User: What is the target, and where does the binder sit on it?

Advisor: The target is a DUF2017 family protein from Naasia, possibly a single domain of it. The site is mostly helical, mixing leucines with charged side chains, and is bordered by loops. All structures and outcomes here are model predictions, so experiments might show different binding effects.

User: These are the sequences, the binder being a 63-residue minibinder.

Target: MTGFARVGPVLERHFDGQERALLRRLCEELAELMESAGDPAEVVPGDRVVARLLPDPYPDDAAASTEFQGFVRSRLAEDKAGTVRALAHDLSSGDADVGVLVRLDEQRIEVWLRGLTDLRLALFERAEEEWDRSQRRSLEQLLDWLGWLLSDLLDQLDG

Starting binder: MSTDEKVKKIFEEIPEKYDDVDEVRRELYKKAKEVIKELDLSIEEVLSKVSLILAIYEEKKKQ

Predicted complex (target, then binder):
């Protein structure tokens, strides 16, 4: 597997057409889920991904929990949707059939760290729900690939 | 206190030490990298905590 390489002030990695299309689709699906979850009129009860990505950090403090639900939760959902849409946008330049060379400055590295983290957490919850062994194995392979990218990218923060 | 609770407390204290949003963000990611390596923790679990703390911090700064 090929990781990111430092070229001057930025990190670069080539994403082939398959990697590009897959990652964009995952980002778009998660963004739509977060946009829906952030809308009070579109509550989706029992969604494990929503519960995982938008948890209440104050289960034992009713006042703090109320403040989180009223002011922070929908903002967090919007931020997560925006983050994965920004990641998908980084994969959108160029000819879709040829792949793309992704270039990340310091701010874009943070976007990718956040987006890849949320994608992995979402995929983990979906894999836990998956009963078909072949589909579950495919999700686990995807989890491994994203985990590898995330670990590589995190190691590049200092250098 | 469990290891997970000790780690959570460390990350929650960082916003209290600094007044600048950019510095808080940098310190949280720096500490996350250290904790992940030293304690062999899940990268996504730690970074999820960082994201949550930043969202709360940024919202409080607007108020």

Each trial makes a replacement in the parent, the best binder so far. The first is E45D in helix 3, where the glutamate forms a salt bridge with target R52. What happens?

Advisor: The design ranks about level with the parent, which stays. D45 also pairs with target R52, so a shorter acid apparently reaches well enough.

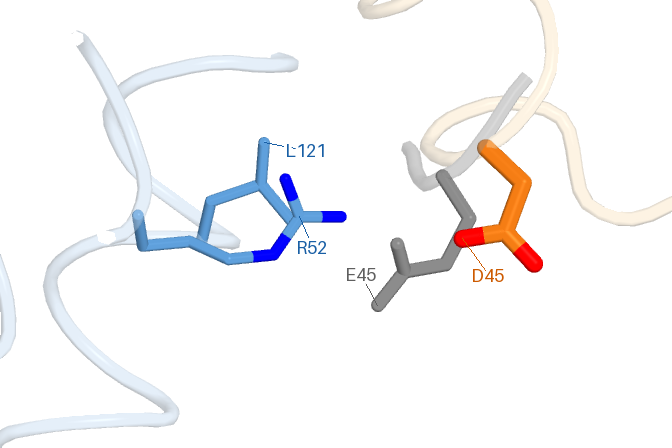
E45D beside target R52 and L121, with the old side chain gray, the new one orange and target residues blue. In every panel, a dashed line is a polar contact in that particular model; the text goes by what most predictions agree on, which may be fewer bonds.

User: What about I56L? This helix 3 isoleucine rests against target Y58.

Advisor: Predicted affinity is essentially unchanged, and I56 stays. Leucine leans on target P57 instead, while binder L52 and A55 lose touch with target F68 and L76, respectively. The hydrophobic packing seems to shift without net benefit.

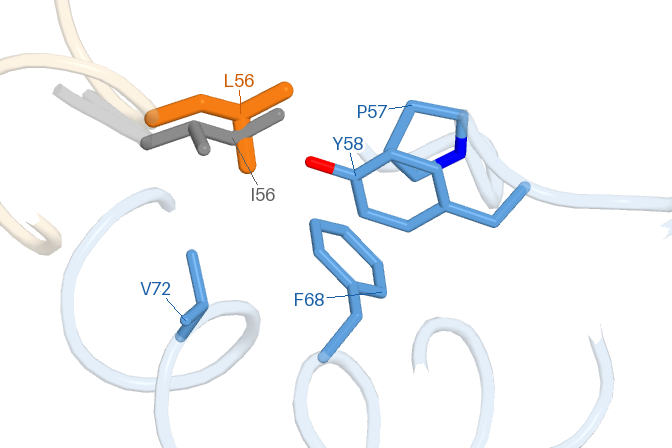
I56L with target P57, Y58, F68 and V72.

User: K60, also in helix 3, has no lasting contact with the target. How does K60R do?

Advisor: It is comparable by the score and is not kept. Arginine only grazes target Y58, probably too lightly to matter. Binder E59 loses its salt bridge to target R75 at no evident cost.

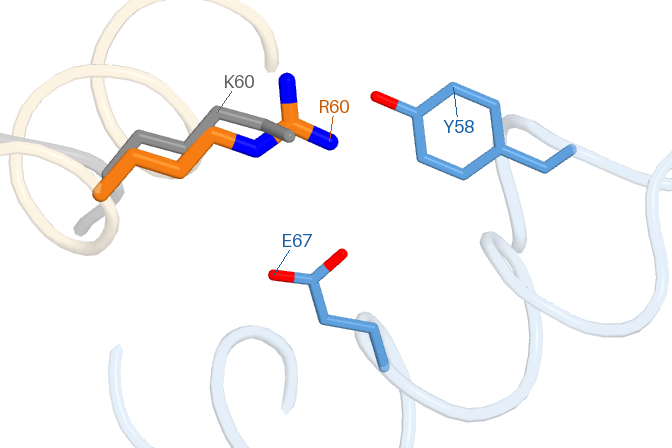
K60R near target Y58 and E67.

User: E44 in helix 3 forms a salt bridge with target R120 and lies against target L121. What does E44D do?

Advisor: The modelled interface holds steady overall, so the parent remains. Aspartate keeps the bridge but gives up target L121, while binder L47 picks up target L150 and L154. The charge may matter more here than the length.

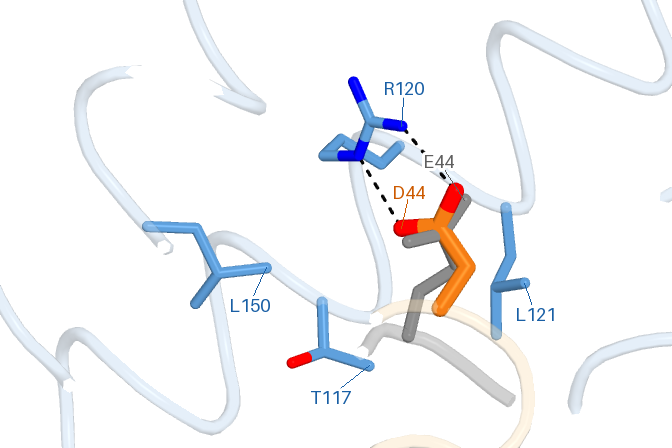
E44D with target T117, R120, L121 and L150.

User: In helix 2, K37 just brushes target D155. And K37R?

Advisor: The ranking hardly moves, and K37 is retained. Arginine does form a salt bridge with target D155, but such pairs can be worth little when water competes for both charges.

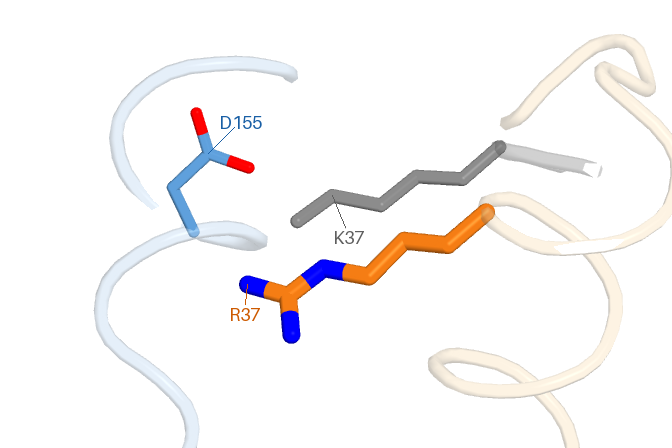
K37R and target D155.

User: Next is A55F in helix 3, where the alanine touches target L76.

Advisor: Predicted affinity rises sharply, and this becomes the parent. The phenylalanine ring nestles against target V72, R75, L76 and D79. It likely fills space that a methyl group leaves open, covering both hydrophobic residues and the carbon stems of the charged ones. Elsewhere, binder Y29 gains a hydrogen bond to target E110, although binder L52 loses contact with target P57 and F68.

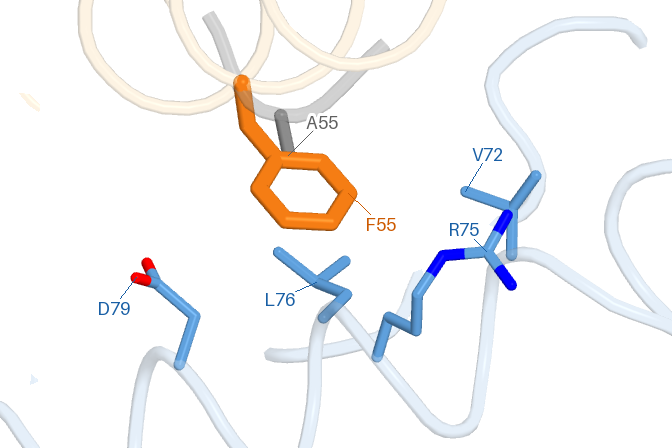
A55F among target V72, R75, L76 and D79.

User: With F55 against those target residues, what does F55Y give?

Advisor: It ranks lower, so phenylalanine stays. Tyrosine hydrogen-bonds to the backbone of target L76 and still touches L76 and D79, but loses target V72 and R75. Accommodating the hydroxyl may pull the ring from its better seat, a loss the new bond does not repay.

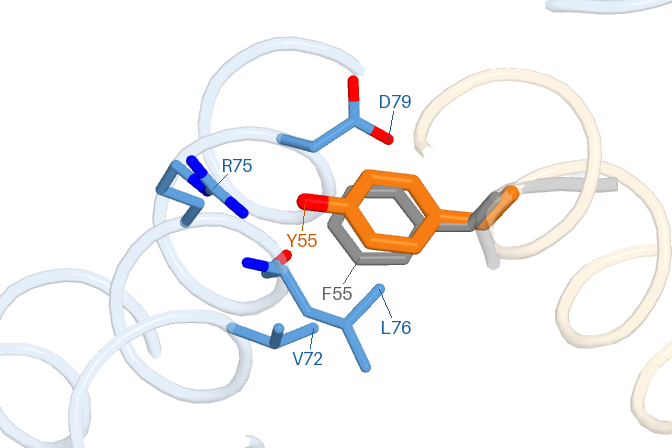
F55Y among target V72, R75, L76 and D79.

User: E45 is still paired with target R52. How does E45D fare now that F55 is present?

Advisor: Again the score cannot separate it from the parent, and it is set aside. Aspartate preserves the salt bridge, suggesting that either acid suits this spot.

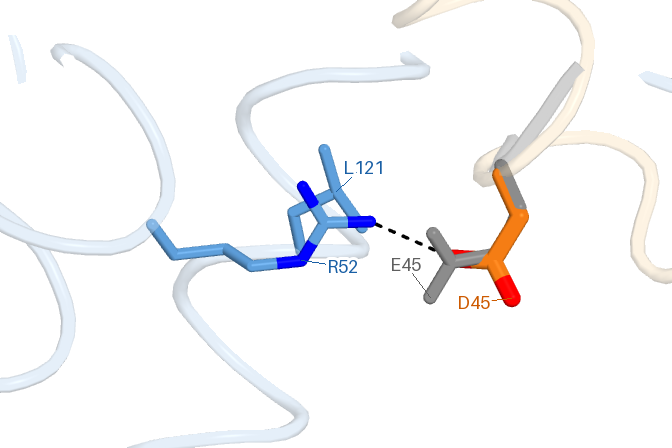
E45D beside target R52 and L121.

User: S48 in helix 3 has only glancing contact with target R52, T117 and L121. What about S48G?

Advisor: Predicted affinity stays about where it was, and serine remains. Glycine still skims target T117 and L121, so the serine side chain probably contributes little.

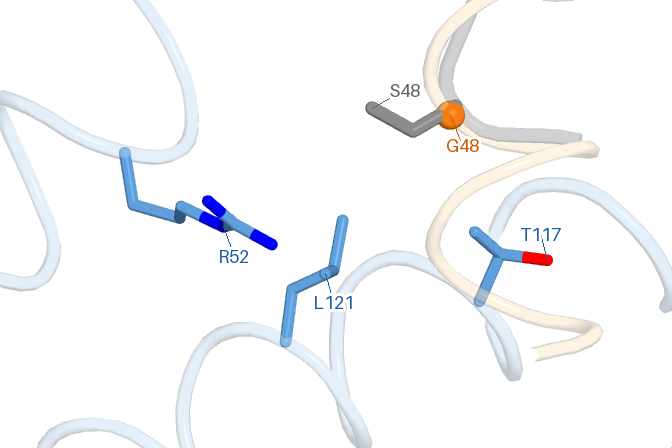
S48G near target R52, T117 and L121.

User: R25 in helix 2 lies along target E110 and forms a salt bridge with it. What happens with R25K?

Advisor: The two rank alike, leaving the parent in place. Lysine makes the same contacts with target E110, so either positive side chain appears adequate, though binder Y29 loses its hydrogen bond to that glutamate.

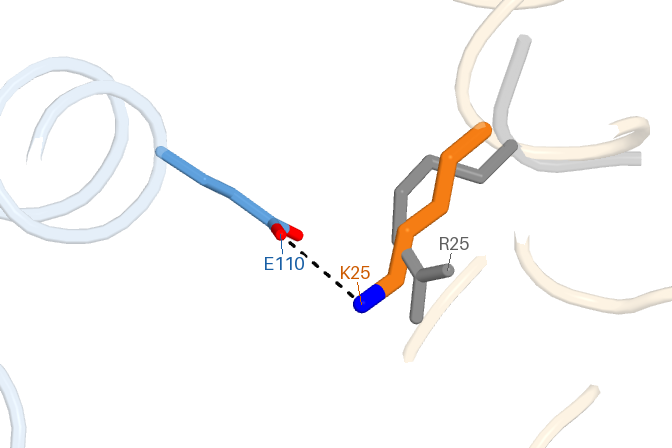
R25K and target E110.

User: Q63, at the binder's C-terminus, makes no consistent target contact. And Q63R?

Advisor: The modelled interface is about as good as before, and the replacement is not adopted. Arginine reaches target E67 to form a salt bridge, but a mobile chain end may gain little from being tethered.

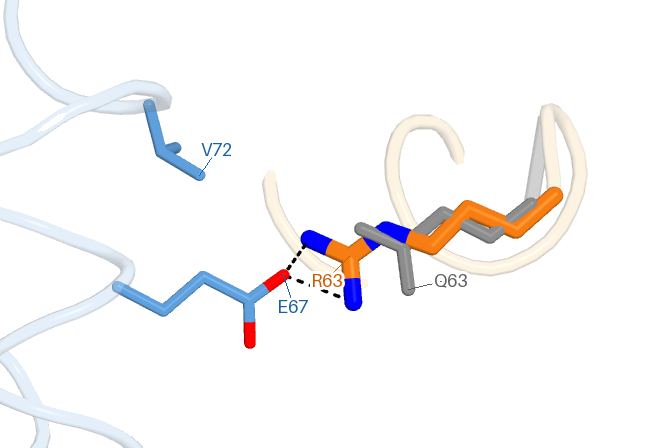
Q63R near target E67 and V72.

User: Y29 in helix 2 hydrogen-bonds to target E110 and sits against target E110, L113 and L157. What does Y29A do?

Advisor: Predicted affinity falls steeply, so tyrosine is kept. Alanine makes no sustained contact with the target. Losing the ring's packing is probably the main cost, since the hydrogen bond also disappears with R25K and the ranking holds there.

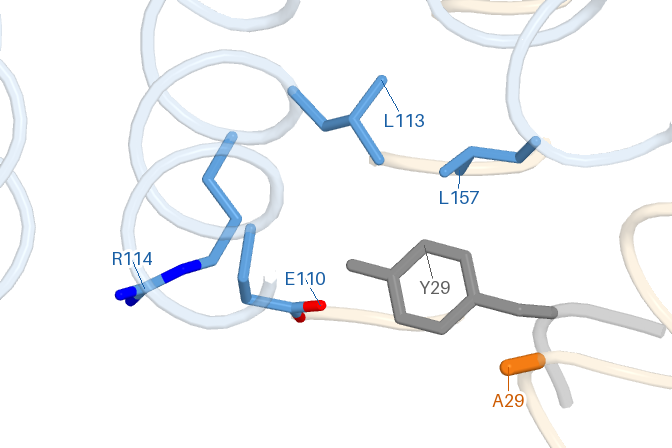
Y29A with target E110, L113, R114 and L157.

User: E44 now lies against target T117, R120 and L121, with its salt bridge to R120. How about E44K?

Advisor: That design is far inferior by the score and is dropped. Lysine touches target R120, L121 and F124, but puts a positive charge next to the arginine. Trading attraction for repulsion is the likely cause, consistent with aspartate being tolerated here.

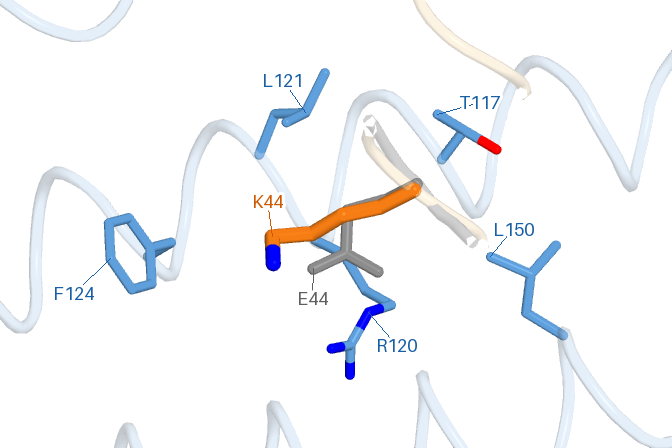
E44K with target T117, R120, L121, F124 and L150.

User: P15 sits in helix 1, without any regular target contact. What comes of P15T?

Advisor: It ranks higher and becomes the parent, carrying F55 along. Threonine does not engage the target either, but binder K33 gains a hydrogen bond to the backbone of target L154, and binder L52 regains target P57. Removing a proline might let the helices settle differently, though the contacts do not establish the cause.

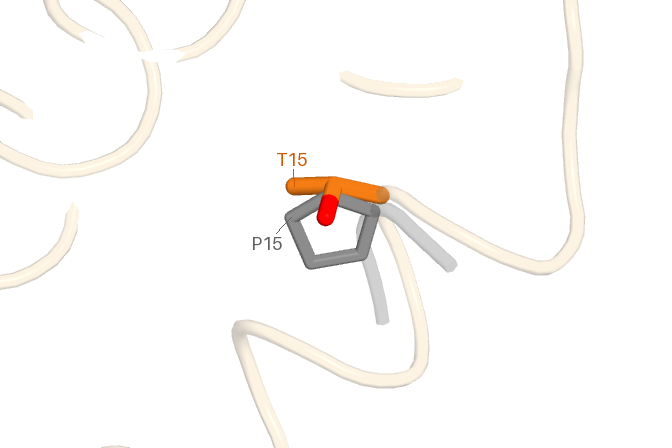
P15T, with no target residue close enough to be drawn.

User: I10 is another helix 1 residue that does not engage the target. And I10L?

Advisor: There is no real change in predicted affinity, so I10 stays. Leucine also stays clear of the target, and the binder presumably accommodates either similarly sized hydrophobic residue.

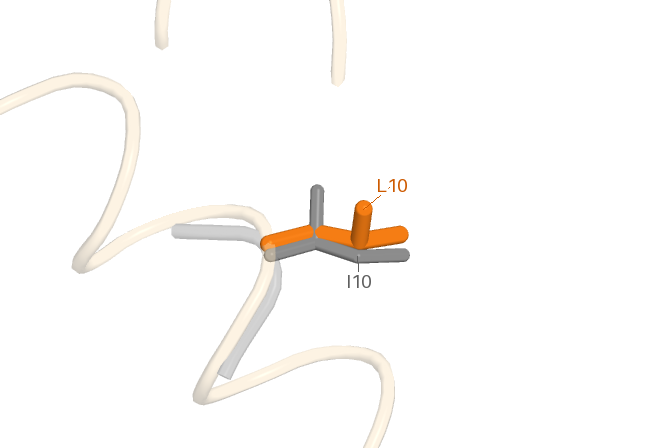
I10L, with no target residue near enough to show.

User: In this parent, S48 lightly touches target T117 and L121. How does S48G do here?

Advisor: It is on a par by the score and is not carried forward. Glycine just brushes target T117, and binder I43 gains contact with target L154. Serine again looks dispensable.

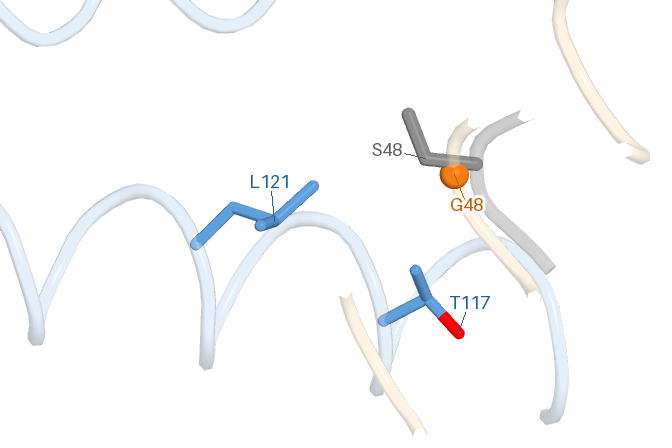
S48G near target T117 and L121.

User: K30 in helix 2 rests against G159, the target's C-terminal residue. What about K30L?

Advisor: The ranking is much the same, and lysine remains. Leucine touches target G159 too, suggesting that this contact needs no charge. Binder Y29 and K33 lose their hydrogen bonds to target E110 and L154, respectively, without a clear penalty.

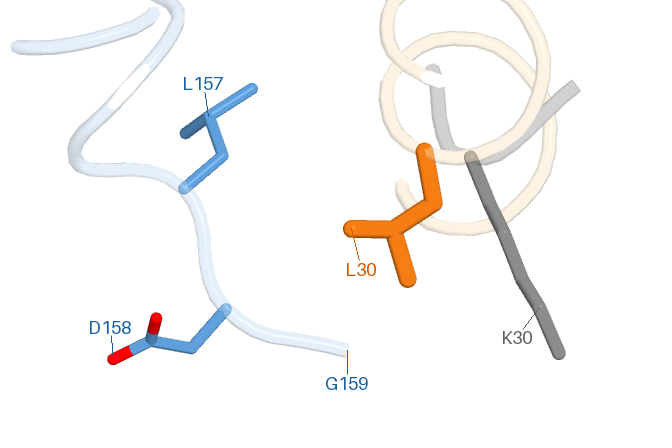
K30L beside target L157, D158 and G159.

User: R25 still lies along target E110 in a salt bridge. What does R25K do with T15 present?

Advisor: The modelled interface neither improves nor deteriorates appreciably, so arginine stays. Lysine keeps the bridge, and binder Y29 again loses its hydrogen bond to target E110. The shared positive charge is probably enough.

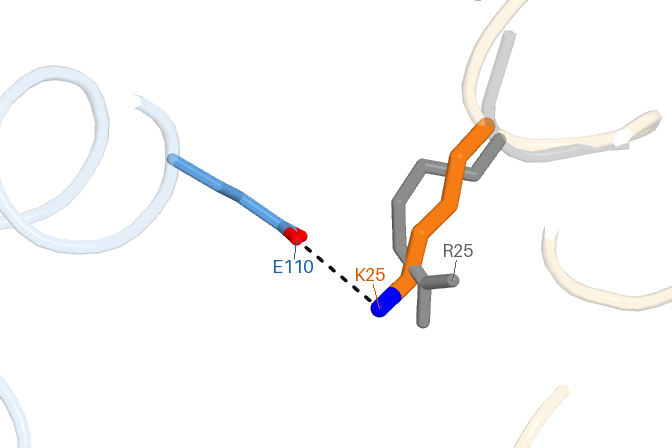
R25K next to target E110.

User: Which design is best overall?

Advisor: The one carrying A55F and P15T. It ranks far above the starting binder, and its interface is predicted with confidence.

Final binder: MSTDEKVKKIFEEITEKYDDVDEVRRELYKKAKEVIKELDLSIEEVLSKVSLILFIYEEKKKQ

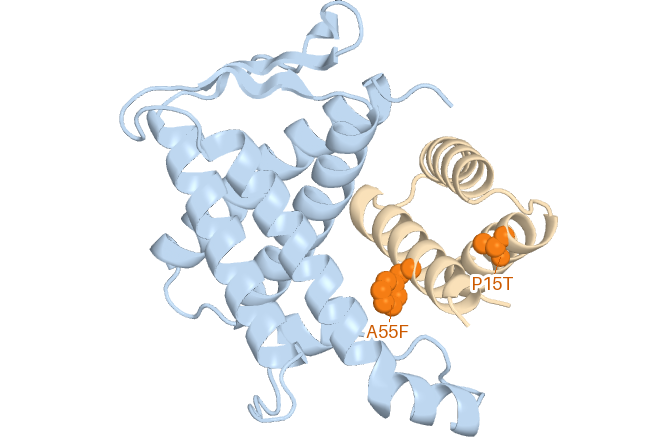
The final complex, with the target pale blue, the binder pale orange and side chains that differ from the start as orange spheres.

User: So what does this target want from a binder?

Advisor: The predictions favor aromatic anchors on both helices that face it. Binder position 55 does best with phenylalanine, against target V72, R75, L76 and D79. Position 29 favors tyrosine over alanine, covering target E110, L113 and L157. Position 44 needs an acid opposite target R120, and glutamate or aspartate serves.

Around these, either acid at binder 45 pairs with target R52, and arginine or lysine at 25 pairs with target E110. Binder I43, L47, L52 and I56 add hydrophobic packing, K33 bonds to the target backbone, and E59 pairs with target R75, though none is tested by removing its side chain. Away from the interface, threonine is favored over proline at binder 15.

The predictions argue against alanine at either anchor, a hydroxyl on the ring at 55, and a positive charge at 44. Extra salt bridges from binder 37 or 63 bring no clear predicted gain.